Designing a nanobody against a thioredoxin-like protein

Our target is a thioredoxin-like fold domain-containing protein from Planctomycetota, possibly a single domain of the full protein. The site we are looking at combines an acidic helix that carries two phenylalanines with neighbouring loops and strands.

Here is the target: MIIEIFGKQDCKLCESAKKKITHFLQKWDVKGNVQVVFRDMETEEGAAEGDFFDVFEIPSVLLKEDRDSVVARWDGQAPPSDELQRRLCA

And here is the starting nanobody: QVQLQESGGGLVQAGGSLRLSCAGSGRTSELDVWAWFRQAPGKEREFVSSIRRIGGRTVYRDSVKGRFTIARDNAANAVYLQMNSLKPEDTAVYYCAAKQLGELKDYWGQGTQVTVSS

Folding the sequences together gives this model.
Amino acid sequence: MIIEIFGKQDCKLCESAKKKITHFLQKWDVKGNVQVVFRDMETEEGAAEGDFFDVFEIPSVLLKEDRDSVVARWDGQAPPSDELQRRLCA
Amino acid sequence: QVQLQESGGGLVQAGGSLRLSCAGSGRTSELDVWAWFRQAPGKEREFVSSIRRIGGRTVYRDSVKGRFTIARDNAANAVYLQMNSLKPEDTAVYYCAAKQLGELKDYWGQGTQVTVSS
């Protein structure tokens, strides 16, 4: 599974979301099964991916499986920990 | 249900050109964004280009601007990627993708191999 976090460097909510997600992946011992990717929307690649996935707010967090199939997303917020746990640890 | 199928990949020398095609079947008329992504072995997938159904707005990864052109054929429910001035770093499996805006479901093809030899 892949967690993509769309944001930018001077975004405190984006940094908080990255830290929260990283913390819970380690706490749940699923870090080896889940890749976390940050998409910096101030870069060409991050902006282009944000456009395709219709990212209008930051942070936006997309949970993906199988070749970028989006199975859940949280826009303007980090995922609630219970929702993320249910999807990653079920 | 939507299915996407890529074609047009192959082996080409650096400086050469290829044209990729992505044909859609099923309920493709409601797909709002069509895109190409690529993935080289051992690397993350990366965005290449996209085109909007309405308005025709195109977006390109900076490293392919001026070399690649995306176009959509509404009548054929198909999207094309014209790749000119190819470089070895363009070597990857190229994937067609599409989605309806506001929906979680994305549709992906199986990929087509592009190999650029020096």
């Amino acid at each position: 599974m892949i967690i993509e976090i769309f944001g930018k460097q001077d975004c405190k909510l984006c940094e908080s979301a990255k830290k929260k997600i990283t913390h819970f992946l380690q706490k749940w011992d699923v870090k080896g099964n889940v890749q976390v990717v940050f998409r910096d929307m101030e870069t060409e690649e991050g902006a282009a991916e944000g456009d395709f996935f219709d990212v209008f707010e930051i942070p936006s967090v997309l949970l993906k499986e199988d070749r970028d199939s989006v199975v859940a997303r949280w826009d303007g917020q980090a995922p609630p920990s219970d929702e993320l746990q249910r999807r990653l640890c079920a | 249900q939507v299915q996407l199928q890529e074609s047009g990949g192959g082996l080409v020398q650096a400086g050469g050109s290829l044209r990729l095609s992505c044909a859609g079947s099923g309920r493709t008329s409601e797909l709002d964004v069509w895109a190409w992504f690529r993935q080289a072995p051992g690397k993350e997938r990366e965005f290449v280009s996209s085109i909007r159904r309405i308005g025709g707005r195109t977006v390109y990864r900076d490293s392919v601007k001026g070399r690649f052109t995306i176009a959509r054929d509404n009548a054929a429910n198909a999207v094309y990627l014209q790749m000119n001035s190819l470089k070895p770093e363009d070597t990857a499996v190229y994937y067609c993708a599409a989605k309806q805006l506001g929906e979680l479901k994305d549709y992906w093809g199986q990929g087509t191999q592009v190999t650029v030899s020096s």

Numbering runs sequentially along each chain, rather than by an antibody scheme. On the target, the helical part of the site spans E44 to F53, D54 follows in a loop, and V70 to R73 lie on a strand. Nothing here has been tested at the bench: the structures and the effects on binding all come from a model. Each round makes one substitution in the parent sequence, meaning the best design so far.

1. We begin in the binder's CDR3 with K99→R, which is predicted to strengthen binding greatly. The lysine rests against target F52. The arginine lies against both F52 and F53 and hydrogen-bonds to the F52 backbone, while binder L104 and D106 gain contacts with target V70. Its flat guanidinium group probably suits this aromatic patch well enough to offset the nearby positive charge of target R73. We carry R99 forward.

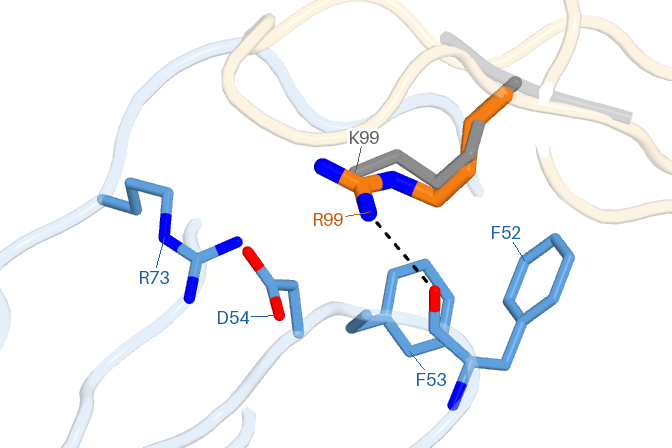
K99→R beside target F52, F53, D54 and R73, with the old side chain gray, the new one orange and target residues blue. In every panel, a dashed line is a polar contact in that particular model; the text goes by what most predictions agree on, which may be fewer bonds.

2. With A35→V in CDR1, the design is far less likely to bind, by the model. The alanine sits against target F52, and with valine there is no reliable placement of the nanobody. Two extra methyl groups may be more than the space allows.

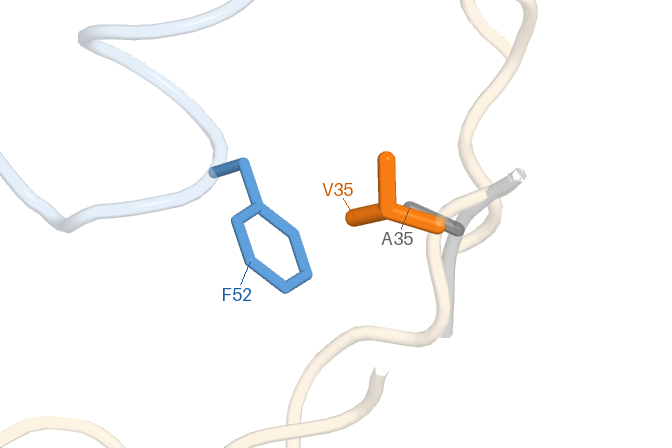
A35→V overlaid on the parent's pose, with target F52.

3. Next comes A97→L, at the base of CDR3, and it is expected to hurt badly. This alanine also touches target F52. The leucine variant has no trustworthy pose to inspect, but a much longer side chain plausibly takes up room that the ring needs.

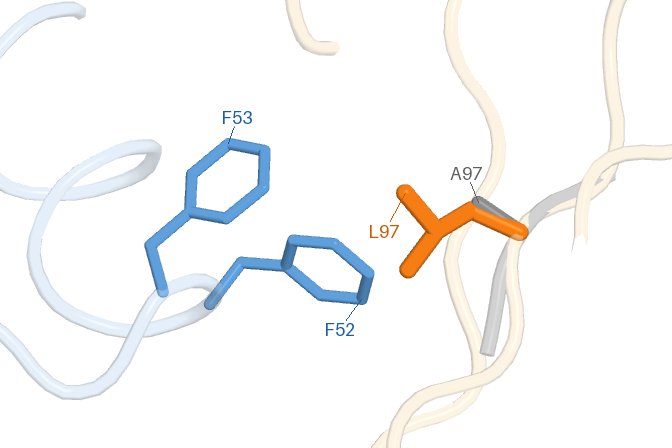
A97→L overlaid on the parent's pose, with target F52 and F53.

4. Back in CDR1, V33→L is predicted to weaken binding sharply. Valine is another neighbour of target F52, and the model cannot settle on a complex once it is replaced. Both residues are hydrophobic, so length or branching is the likely issue.

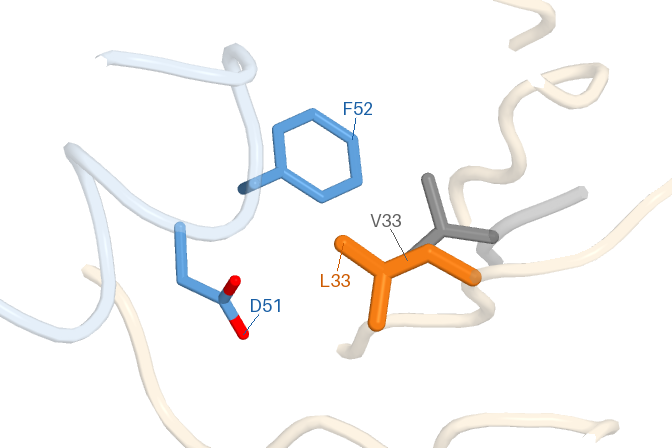
V33→L with target D51 and F52.

5. The substitution A35→S is far inferior by the score. Alanine's contact with target F52 again gives way to an uncertain pose. Serine adds only a hydroxyl, which suggests that this spot tolerates little extra volume and perhaps dislikes polarity too.

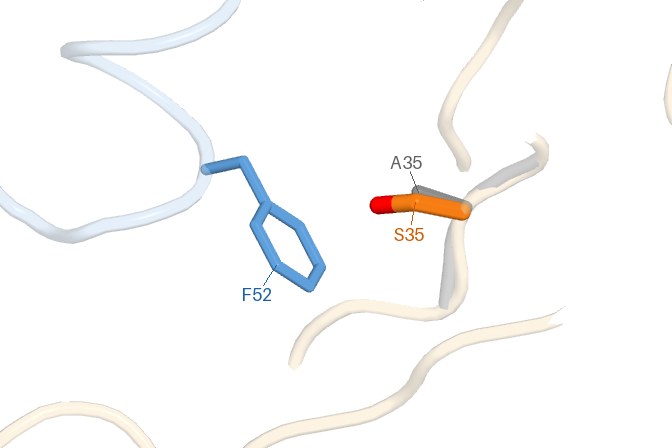
A35→S overlaid on the parent's pose, with target F52.

6. In CDR3, L104→Y is predicted to diminish binding greatly. Leucine lies along the target strand, touching V70, V71, A72 and R73. Tyrosine keeps only R73, and binder D106 stops packing against V70. The rigid ring seems unable to follow the surface as leucine does.

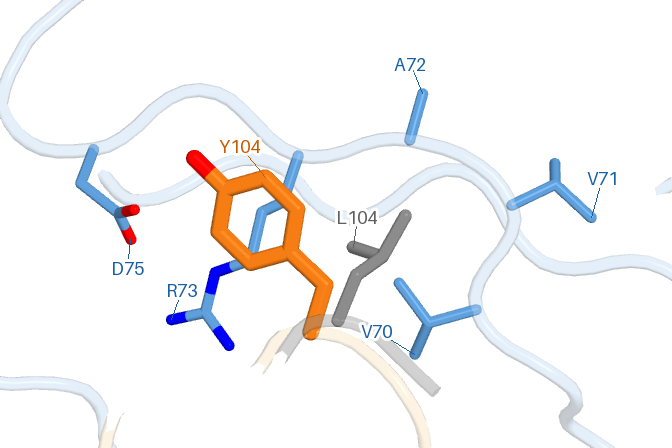
L104→Y with target V70, V71, A72, R73 and D75.

7. Now take L101→T, also in CDR3, which is expected to help. Leucine leans on target D54, putting hydrocarbon against a carboxylate, whereas threonine offers it a hydrogen bond. Binder R52 and R99 also gain salt bridges to D54, so the benefit may come from giving that charge a whole set of polar partners. T101 joins the parent sequence.

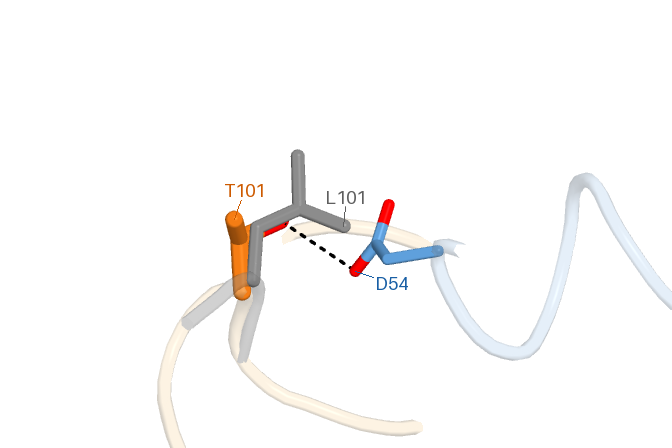
L101→T with target D54.

8. In CDR2, R52→S leaves the design much less likely to bind, by the model. The arginine forms salt bridges with target D51 and D54 and a hydrogen bond to the D51 backbone. Serine makes no lasting contact, and binder T101 loses its bond to D54. The backbone of binder G102 picks up D54, but apparently cannot stand in for a long, positive side chain.

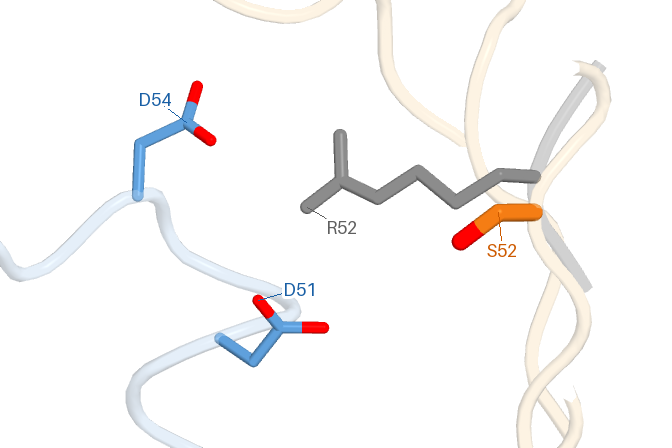
R52→S with target D51 and D54.

9. For K105→Q in CDR3, predicted binding is essentially unchanged. Lysine only grazes target S69, and glutamine finds no consistent partner, so the charge here seems to matter little. The parent sequence keeps its lysine.

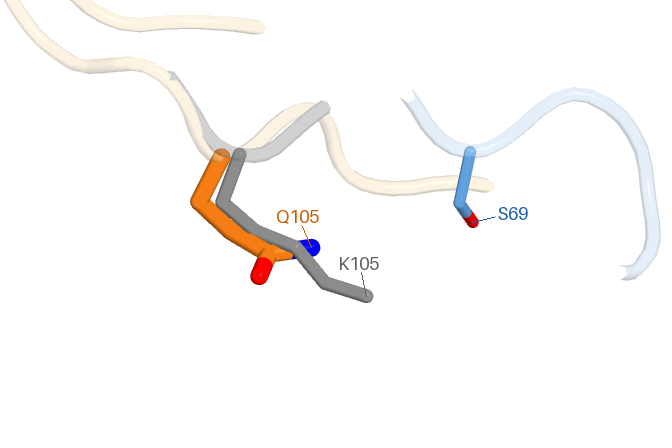
K105→Q with target S69.

10. At the same position, K105→R is about level with the parent sequence by the score. The faint touch on target S69 goes and nothing stable replaces it, as we might expect at the edge of an interface. Again K105 stays.

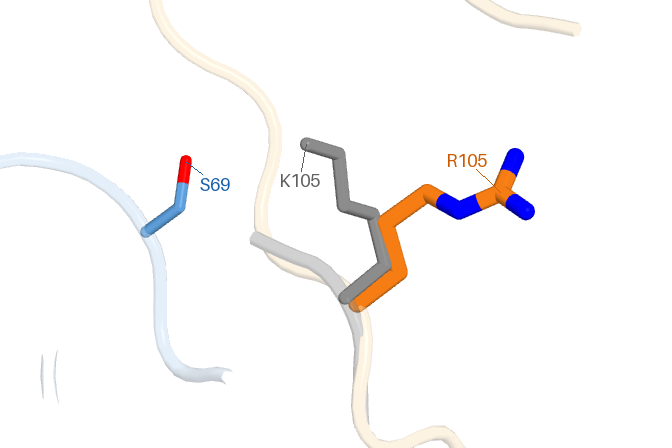
K105→R with target S69.

11. We return to the strand-facing leucine with L104→N, which is predicted to weaken binding. Asparagine hydrogen-bonds to target R73 but gives up the packing from V70 through R73. The new bond appears to be worth less than that broad nonpolar contact.

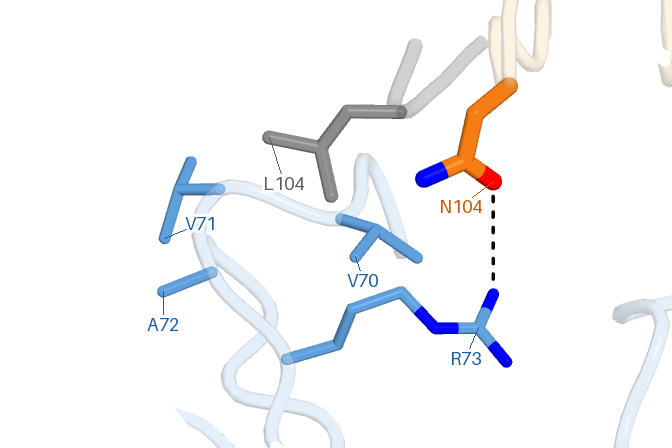
L104→N with target V70, V71, A72 and R73.

12. Further along CDR3, D106→Y is expected to hurt a great deal. Aspartate touches target S69 and hydrogen-bonds to the V70 backbone. Tyrosine contacts F52, F53 and V70, and bonds to D54 and the F53 backbone. Meanwhile, binder R52 loses its D54 salt bridge and its bond to the D51 backbone, and binder R57 loses its D51 salt bridge. The bulky ring may win its own contacts at the expense of CDR2.

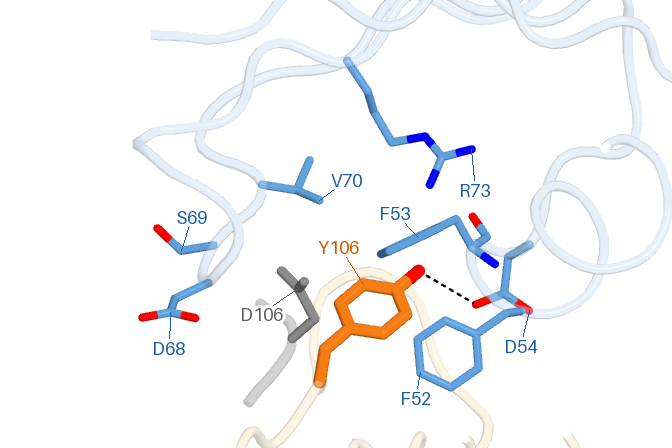
D106→Y with target residues including F52, F53, D54, S69 and V70.

13. By the score, A35→I is far inferior to the parent sequence. Where alanine fits against target F52, isoleucine yields no dependable complex. Valine, serine and isoleucine are all larger than alanine, so lack of room is the simplest shared explanation.

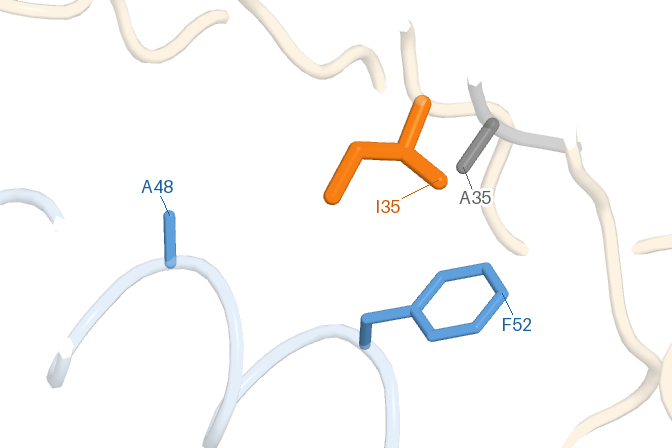
A35→I with target A48 and F52.

14. With L104→E, the substitution is predicted to diminish binding. Glutamate still touches target R73, but forms no salt bridge with it and loses V70, V71 and A72. The bond from binder T101 to target D54 also disappears. As with tyrosine and asparagine, poorer coverage of the strand is a likely cause.

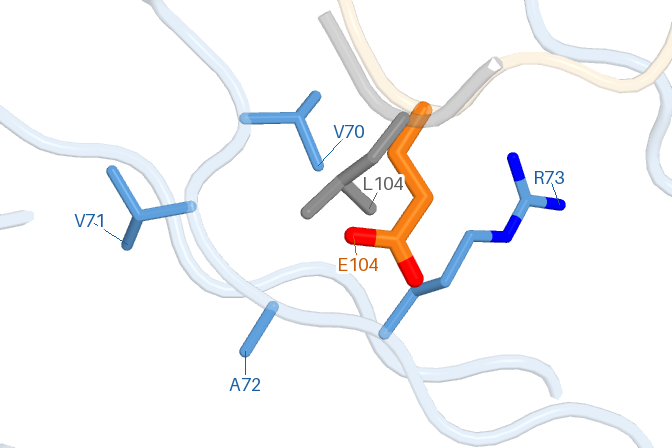
L104→E with target V70, V71, A72 and R73.

15. After W34→Y in CDR1, the design is about as likely to bind as before, by the model. Tryptophan has no persistent target contact, and tyrosine merely brushes target F52. Unlike its neighbours on either side, this position seems to contribute little to the interface. We keep W34.

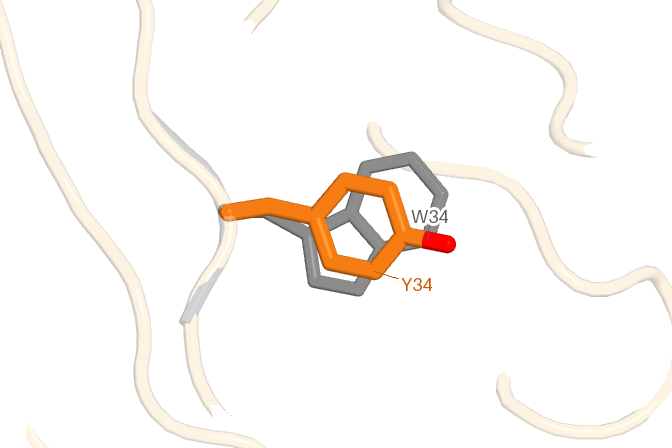
W34→Y, with no target residue near enough to be drawn.

16. Then we have A97→M, predicted to weaken binding severely. Alanine sits against target F52, while the methionine variant cannot be placed with confidence. Methionine is more flexible than leucine yet also fares badly, which points to size as the problem.

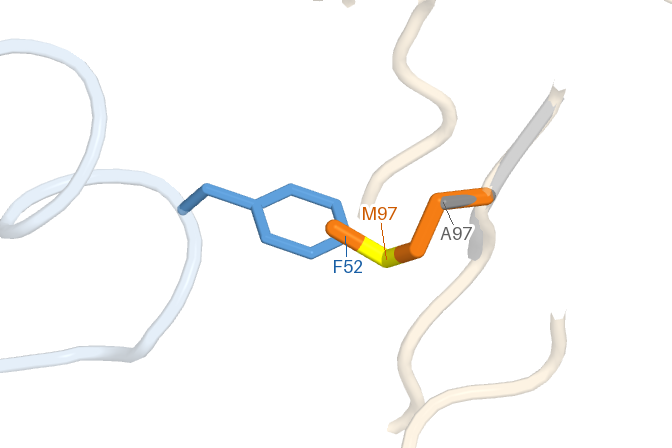
A97→M overlaid on the parent's pose, with target F52.

17. Again in CDR3, D106→V is predicted to boost binding. Valine trades aspartate's contacts with target S69 and V70 for packing against F52 and F53, and binder R45 gains a hydrogen bond to the target R67 backbone. Tyrosine reaches these rings too, but valine leaves the CDR2 salt bridges intact, probably because it is compact. V106 enters the parent sequence.

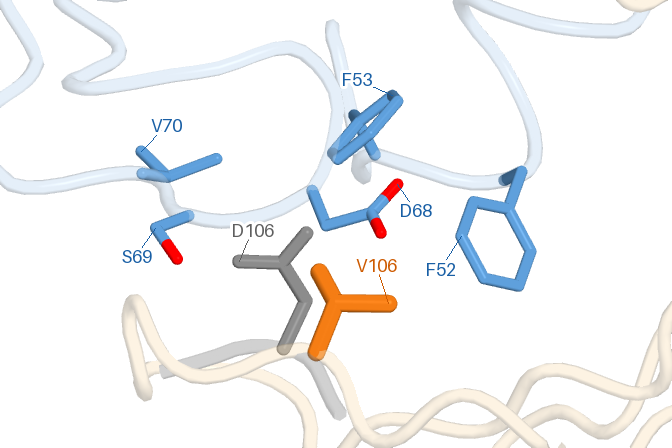
D106→V with target F52, F53, D68, S69 and V70.

18. In CDR2, S50→N is expected to hurt. Serine scarcely reaches target D51. Asparagine hydrogen-bonds to it, but binder V106 loses contact with target F53. Accommodating the new bond may disturb the packing across the interface, and S50 stays.

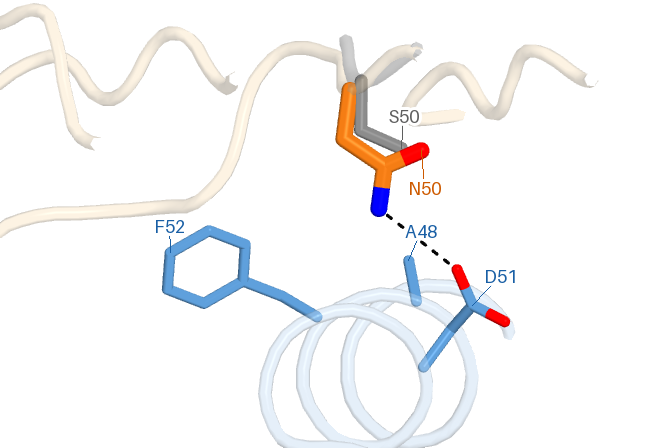
S50→N with target A48, D51 and F52.

The best design overall is therefore the one from round 17, carrying K99→R, L101→T and D106→V. By the model, it is far more likely to bind than the starting nanobody, and its interface is predicted with confidence.

Here is its sequence: QVQLQESGGGLVQAGGSLRLSCAGSGRTSELDVWAWFRQAPGKEREFVSSIRRIGGRTVYRDSVKGRFTIARDNAANAVYLQMNSLKPEDTAVYYCAARQTGELKVYWGQGTQVTVSS

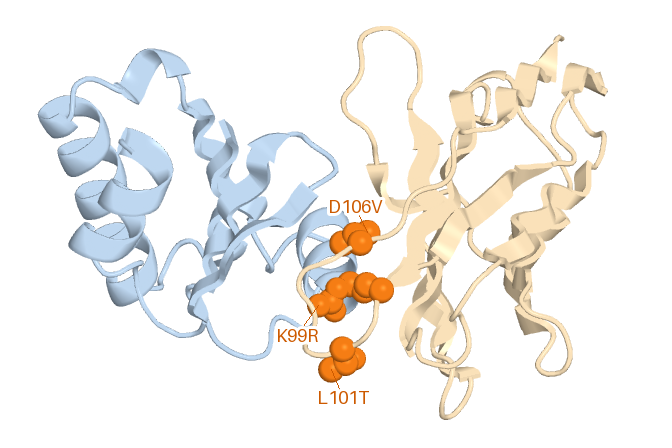
The whole final complex, with the target pale blue, the binder pale orange and the side chains that differ from the start as orange spheres.

So what does this target want from a binder? The predictions favor a close-fitting hydrophobic pocket for target F52, lined by binder V33, A35, F37 and A97, with arginine at 99 and a compact valine at 106 covering both F52 and F53. For the target's acidic D51 and D54, they favor positive or hydrogen-bonding partners: binder R52, R99 and T101. Along the target strand from V70 to R73, they prefer leucine at binder position 104 to every alternative tried. Binder E44, R45, R57 and R61 add modelled salt bridges, though no round tests them, and positions 34 and 105 look tolerant of the changes we have seen.

The predictions argue against enlarging binder residues 33, 35 or 97, replacing R52 with a short neutral residue, or putting tyrosine at 104 or 106. They also disfavor gaining a hydrogen bond at the cost of existing packing, as asparagine does at both 50 and 104.